The target is a DUF2017 family protein from an Actinomycetes bacterium.

Target sequence: MPGPFRRRKGKFTVSLGTGERELLAELCRQSRELIEDEDPSSDPSIARLFPAAYKDDPLRSLEFETNLGDSPRGGKLAAIDTLERTVESSELTEEELLTWMGAVNDFRLLLGTRIDIKEESAESDYPEGDPNHDSFQVYVYLTWLQDRMLRALGEPGVPGSVGGGR

Starting nanobody (VHH), numbered sequentially along the chain: QVQLQESGGGLVQAGGSLRLSCAASGTTSGIINMGWYRQAPGKEREFVATIYSDGSIDYADSVKGRFTISRDNAKNTVYLQMNSLKPEDTAVYYCAVERLLIIKTEYWGQGTQVTVSS

Here is the predicted structure of the unmutated complex.
Amino acid sequence: MPGPFRRRKGKFTVSLGTGERELLAELCRQSRELIEDEDPSSDPSIARLFPAAYKDDPLRSLEFETNLGDSPRGGKLAAIDTLERTVESSELTEEELLTWMGAVNDFRLLLGTRIDIKEESAESDYPEGDPNHDSFQVYVYLTWLQDRMLRALGEPGVPGSVGGGR
Amino acid sequence: QVQLQESGGGLVQAGGSLRLSCAASGTTSGIINMGWYRQAPGKEREFVATIYSDGSIDYADSVKGRFTISRDNAKNTVYLQMNSLKPEDTAVYYCAVERLLIIKTEYWGQGTQVTVSS
Repeated sequence: MPGPFRRRKGKFTVSLGTGERELLAELCRQSRELIEDEDPSSDPSIARLFPAAYKDDPLRSLEFETNLGDSPRGGKLAAIDTLERTVESSELTEEELLTWMGAVNDFRLLLGTRIDIKEESAESDYPEGDPNHDSFQVYVYLTWLQDRMLRALGEPGVPGSVGGGR
Repeated sequence: QVQLQESGGGLVQAGGSLRLSCAASGTTSGIINMGWYRQAPGKEREFVATIYSDGSIDYADSVKGRFTISRDNAKNTVYLQMNSLKPEDTAVYYCAVERLLIIKTEYWGQGTQVTVSS
């Protein structure tokens, strides 16, 4: 089966099912709600998205965040908006695909922080019935999805970029 | 988005039975419980029953022994079997779902009227 992202004449075809696209849209909505919520320093998952903005000058971080379009917070929200706008598309530009990768990485960071993901975490740590079972499965899916986007960006002209070795 | 479609409400005599259904559609990954709430005229919405992802169940004291909640995971559908109905069970019954991915979110159905005549 071809991967969910394939380079085609300067663009990328997107072969995601309806359920996958709805999941990405939901992650957009949840992430936006969390990022638009007030104090980034009070939420560990938001803090991981903006480590430099929170550490040495809270007042400067606040001023930077209120400057629409130029803030790190505004940049994250713009990426989410782009993903949500393009989530149903069968094709993406390279710029759109790169934006997707950034947003998906942010979803992974937010989700991973909430479920306390560690390098040694495994499916058995989140068994069926656990309230985080599905969240771990989504985390694994997003990790795979990011890998597939990265592989598509490396096509063609990248030695060893064909779908082996994973 | 989870969309909830309820059915099974209606008019019934006291002592009778009804079965409510609620089907969840859309992206349903991350659902951690499905349940029922009700609201009588002039009162606040109150809890009726919930079934959790681990199969555990919680009922309001007022319905224990009379109501049974169940789910069909393959259909993402929750049911409420209501037996020995009383006039005080008259309310709009709402299906509710909690989903936990990045944050906890709630989804509500439109409600179905249950009327128990004396």

Every structure described here is a computed model, and every binding outcome is a prediction drawn from those models.

## Round 1: L100->Q

L100, in the binder's CDR3, rests against target R114 and makes a backbone hydrogen bond to target S135. The mutation is predicted to be advantageous, and this design becomes the reference, the best so far and the base for further mutations. Q100 keeps both contacts, while binder T27 gains one with target E26. A polar amide probably suits the charged arginine better than leucine does.

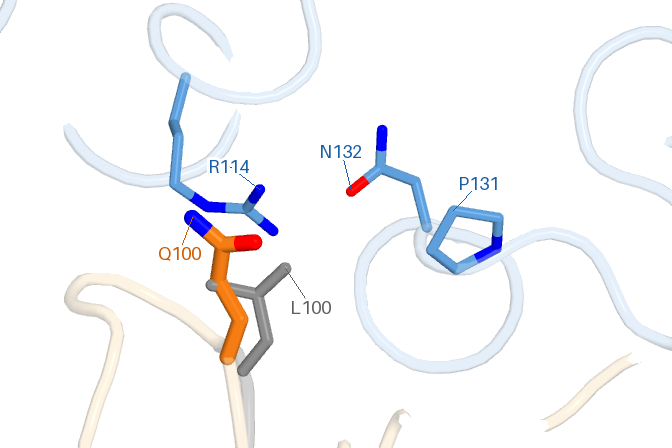
L100->Q, with the old side chain in gray, the new one in orange, and target R114, P131 and N132 in blue. In every panel, a dashed line is a polar contact in that particular model; the text counts only contacts that most of the models share.

## Round 2: T27->I + S53->T

In the reference, T27 of CDR1 lies against target L23 and E26, and S53 of CDR2 hydrogen-bonds to the backbone of target G129. Predicted binding is weaker, so neither mutation is kept. I27 only grazes target E22 and T53 hardly reaches G129. Binder Q1 and D54 lose hydrogen bonds, although its T28 and S29 gain contacts. Either bulkier side chain may be nudging the loops out of place.

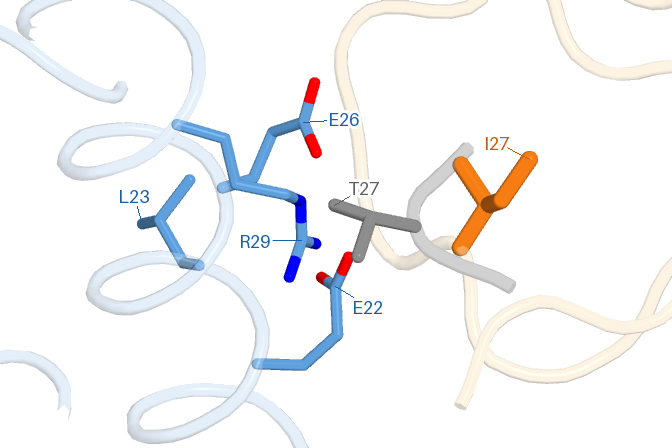
T27->I beside target E22, L23, E26 and R29.

## Round 3: Q100->L + I102->T

Both positions are in CDR3: Q100 contacts target R114 and S135, and I102 nestles among target L27, F107, L110 and L111. The calculation strongly disfavors the pair, which is dropped. No reliable binding arrangement emerges. Q100->L merely restores the starting residue, so the severity points to I102->T, which puts a smaller, polar side chain into a hydrophobic patch.

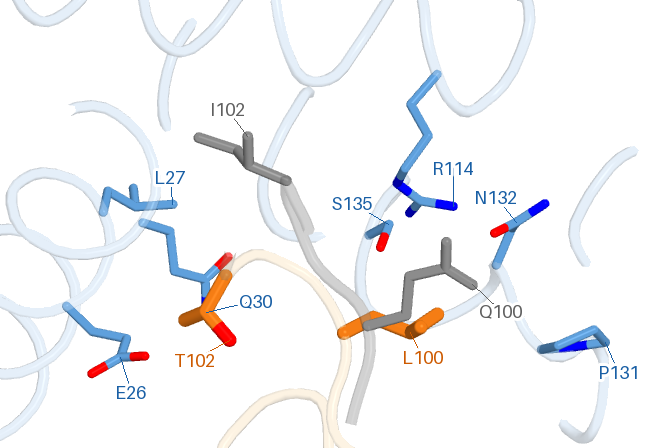
Q100->L + I102->T with target L27, Q30, R114 and S135.

## Round 4: L101->V + Y107->L

In CDR3, L101 touches target S135 and makes a backbone hydrogen bond to target R114, while Y107 just brushes target E26. The predicted effect is strongly negative, and the reference stands. The model cannot place this binder with any certainty. Both side chains shrink and may cover less of the target, but this round alone cannot separate their effects.

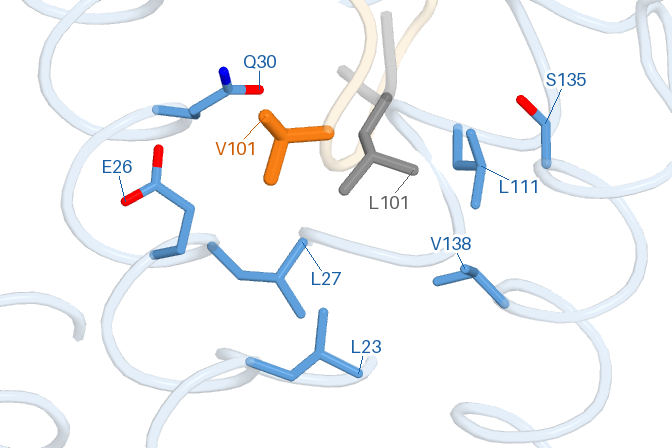
L101->V among target L23, L27, S135 and V138.

## Round 5: G30->S + Q100->E

G30 of CDR1 hydrogen-bonds through its backbone to target D134, and Q100 of CDR3 sits against target R114. Together the mutations are predicted to be very damaging and are discarded. With no dependable complex to inspect, the reasons are tentative. Serine may restrict a backbone shape that glycine allows, and glutamate, despite the nearby arginine, adds negative charge at a largely acidic site.

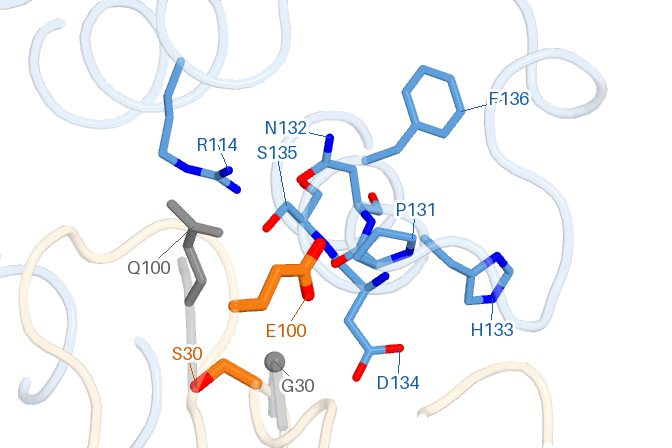
G30->S + Q100->E near target R114, D134 and S135.

## Round 6: T27->L + L101->M

Binder T27 contacts target L23 and E26, and binder L101 contacts target R114 and S135. Predicted binding is much weaker, leaving the reference unchanged. The variant's position on the target is uncertain. Leucine removes a hydroxyl beside an acidic residue and methionine adds flexibility in CDR3; either could contribute.

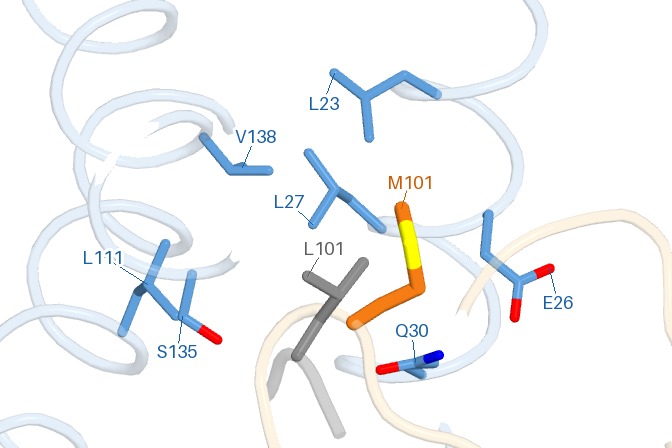
L101->M with target L23, L27, L111 and S135.

## Round 7: L101->V

This mutation from round 4 now comes alone, replacing the binder leucine that meets target R114 and S135. It is strongly disfavored by the calculation and is not kept. Again no trustworthy complex forms, so L101->V is enough to produce such a loss without Y107->L. Valine is shorter and branches next to the backbone, which may limit its reach or distort CDR3.

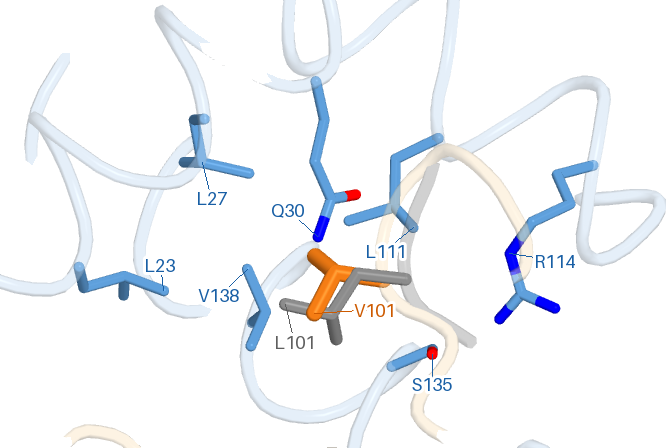
L101->V near target L27, R114, S135 and V138.

## Round 8: R99->T + L101->D

R99 of CDR3 forms a salt bridge with target E26, and binder L101 lies against target S135. The pair has a large negative predicted effect and is set aside. The model settles on no clear placement. Threonine cannot keep the salt bridge, and aspartate would bring a charge close to the target's leucines, so both are plausible causes.

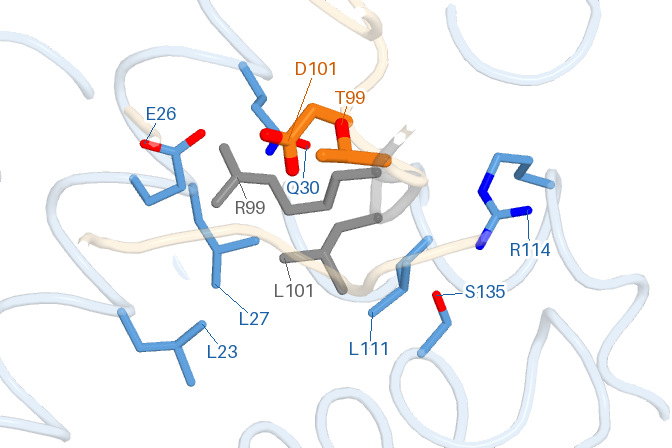
R99->T + L101->D with target L23, E26, L27 and R114.

## Round 9: S29->M + L101->F

S29 of CDR1 makes only glancing contact with target D134, while L101 of CDR3 meets target R114 and S135. The calculation favors this pair, and both mutations join Q100 in the new reference.

M29 lies against target D134 and V138. F101 reaches target L23, E26, L27, Q30 and V138, keeps the backbone hydrogen bond to R114 and adds one to Q30. A few contacts shift or disappear at binder Q1, T27, S53 and D54. The larger nonpolar side chains probably fill space left open along the target's helices, though neither can be credited alone.

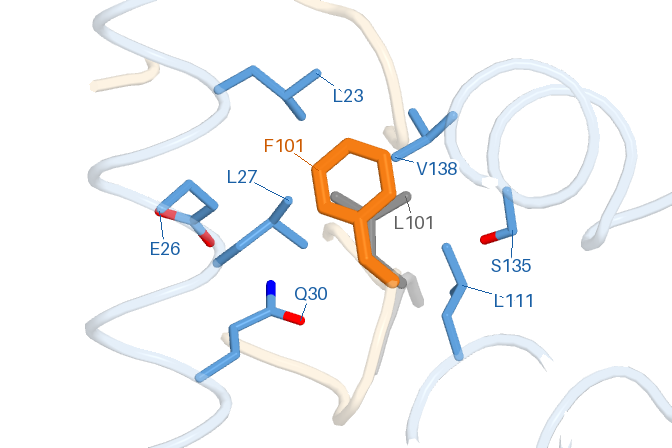
L101->F among target L23, E26, L27, Q30 and V138.

## Round 10: Q100->L + I103->R

Binder Q100 contacts target R114 and S135, and I103, also in CDR3, lies along target Q30, E33 and L34. The combination is predicted to be damaging and is not carried forward. L100 and R103 preserve those contacts, and R103 even adds a salt bridge to target D37 and a hydrogen bond to the backbone of E33. The contacts do not explain the result, but undoing round 1 probably contributes.

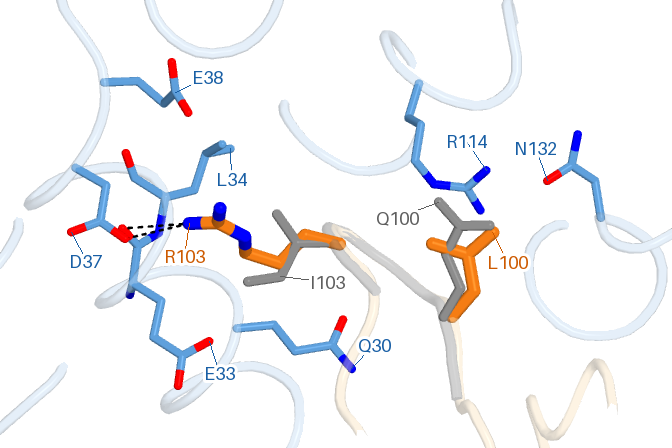
Q100->L + I103->R with target Q30, E33, L34, D37 and R114.

## Round 11: F101->D

The ring of binder F101 sits among target L23, E26, L27, Q30 and V138. With aspartate, predicted binding is far weaker, so F101 stays. No convincing complex is found. The likely cost is both the loss of the ring's nonpolar surface and the burial of a negative charge near target E26.

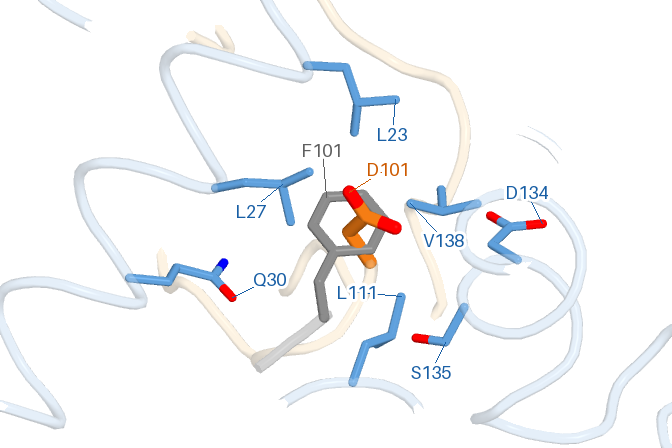
F101->D beside target L23, L27, Q30 and V138.

## Round 12: F101->Y

This mutation adds a hydroxyl to the binder ring that contacts target L23, E26, L27, Q30 and V138. It is disfavored by the calculation, and the reference holds. Y101 touches the same residues and keeps both backbone hydrogen bonds, so the contacts offer no explanation. Possibly the hydroxyl gives up water without finding a new partner.

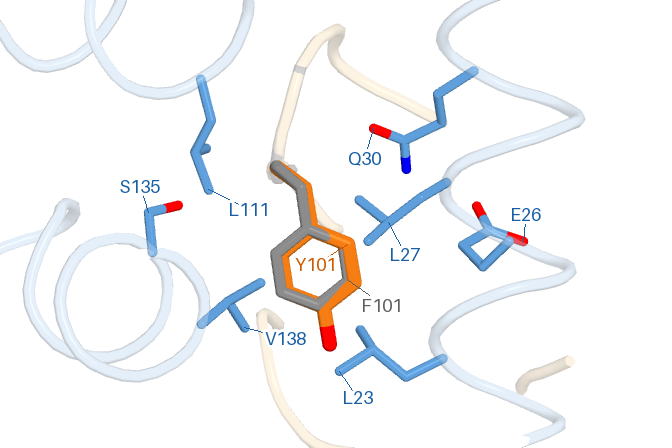
F101->Y with target L23, L27, L111 and V138.

## Round 13: T28->Y + R99->H

T28 of CDR1 skims target D134, and R99 of CDR3 now forms salt bridges with target E22 and E26. The predicted effect is strongly negative, and both mutations are dropped. Y28 lies against target G19, E22 and L23, while H99 still touches E26 but makes neither salt bridge. Binder M29 and G30 lose their hold on target D134, which binder I31 and S53 contact instead. Lost charge pairing, a rearranged CDR1 or both could be responsible.

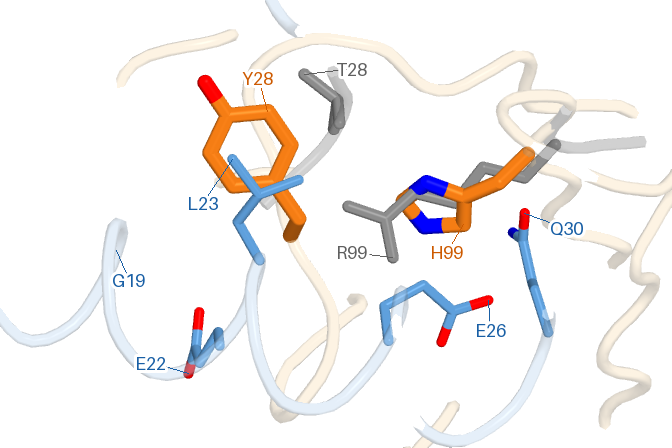
T28->Y + R99->H near target G19, E22, L23 and E26.

## Round 14: M29->K

M29 of CDR1 rests on target D134 and V138. Lysine is predicted to be highly damaging, so methionine is retained. K29 touches D134 without forming a salt bridge and no longer reaches V138. Binder F101 also loses its contact with target E26 and its hydrogen bond to target Q30. Nonpolar contact with V138 seems to matter more here than an opposite charge beside D134.

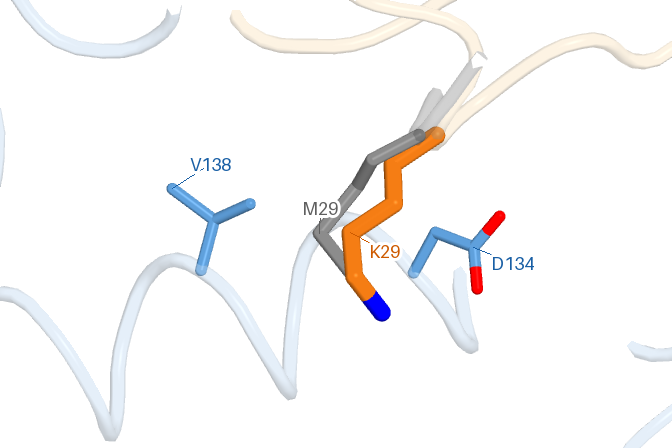
M29->K next to target D134 and V138.

## Round 15: F101->K

Lysine replaces the binder ring lodged against target L23, E26, L27, Q30 and V138. Predicted binding is much weaker, and the mutation is discarded. The model gives no reliable placement. Since aspartate fares similarly, this largely nonpolar spot appears to reject charge of either sign.

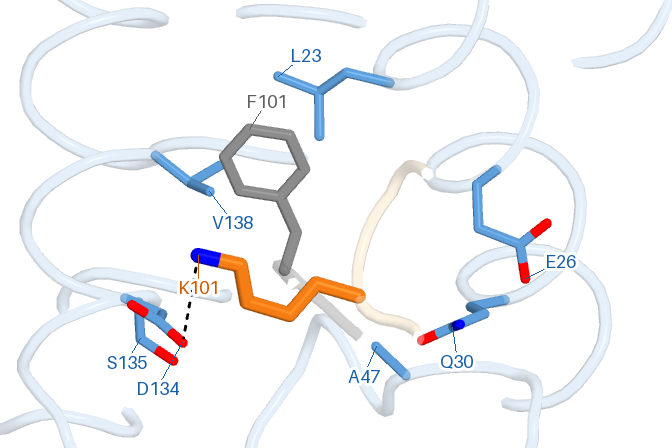
F101->K with target L23, E26, Q30 and V138.

## Round 16: R99->T + I103->Y

Binder R99 pairs with target E22 and E26, and binder I103 contacts target Q30, E33 and L34. The calculation heavily disfavors the combination, so the reference remains. How this variant would sit is unresolved. Every replacement of R99 has accompanied a large predicted loss, suggesting that its charge matters, but each came with a second mutation, and the bulk of tyrosine may also count here.

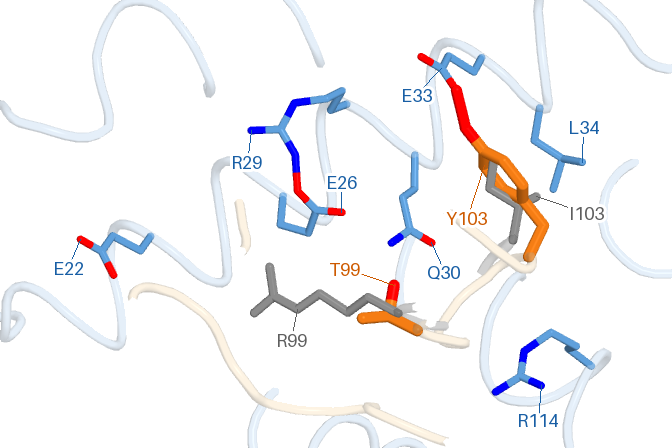
R99->T + I103->Y beside target E22, E26, Q30, E33 and L34.

## Round 17: S53->D + I102->T

S53 of CDR2 hydrogen-bonds to the backbone of target G129, and I102 of CDR3 fits against target L27, F107, L110 and L111. The pair is predicted to be severely damaging and is not adopted. The binder docks differently, with D53 against target G17 and near the like charge of target E20, and T102 scarcely reaching target E123 and V140. As in round 3, losing the hydrophobic anchor is a plausible cause, though S53->D may share the blame.

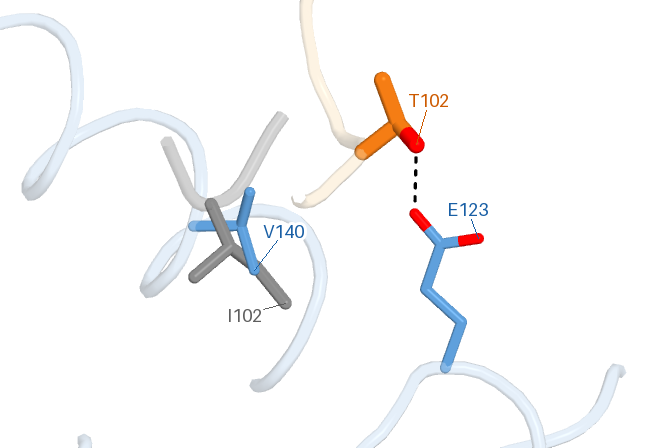
I102->T with target E123 and V140.

## The final design and what the target wants

The best design is the reference from round 9, carrying S29->M + L100->Q + L101->F. Its predicted binding is far stronger than that of the starting nanobody, and its interface is modeled with confidence.

Final sequence: QVQLQESGGGLVQAGGSLRLSCAASGTTMGIINMGWYRQAPGKEREFVATIYSDGSIDYADSVKGRFTISRDNAKNTVYLQMNSLKPEDTAVYYCAVERQFIIKTEYWGQGTQVTVSS

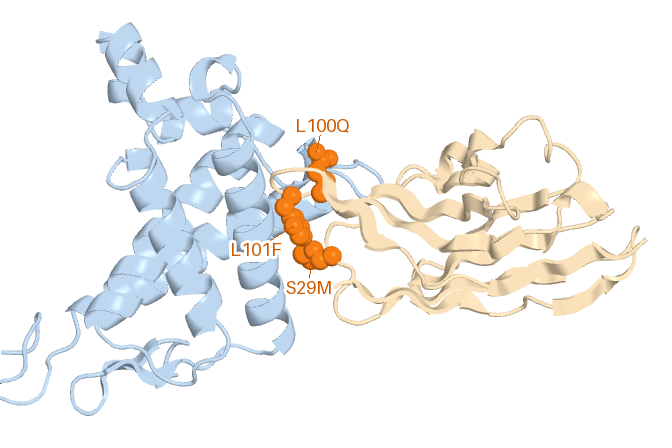
The whole final complex, with the target in pale blue, the binder in pale orange and the side chains from S29->M + L100->Q + L101->F as orange spheres.

The predictions favor an interface carried by binder positions 99 to 103. At its center, they favor phenylalanine at 101 against target L23, L27 and V138, and isoleucine at 102 against target L27, F107, L110 and L111. Around that core, they favor arginine at 99 for target E22 and E26, neutral, polar glutamine at 100 beside target R114, and isoleucine at 103 along target L34. Backbone hydrogen bonds tie this stretch to target Q30, R114 and S135. In support, binder M29 and G30 meet the target around D134, and binder S53 meets target G129. The evidence for keeping binder G30, S53, R99, I102 and I103 comes from paired mutations and is less certain.

The calculation argues against valine, tyrosine or a charge at binder position 101, and against lysine at 29. More tentatively, it disfavors a polar residue at 102, the removal of R99, larger nonpolar residues at 27 and new acidic side chains facing this already acidic surface.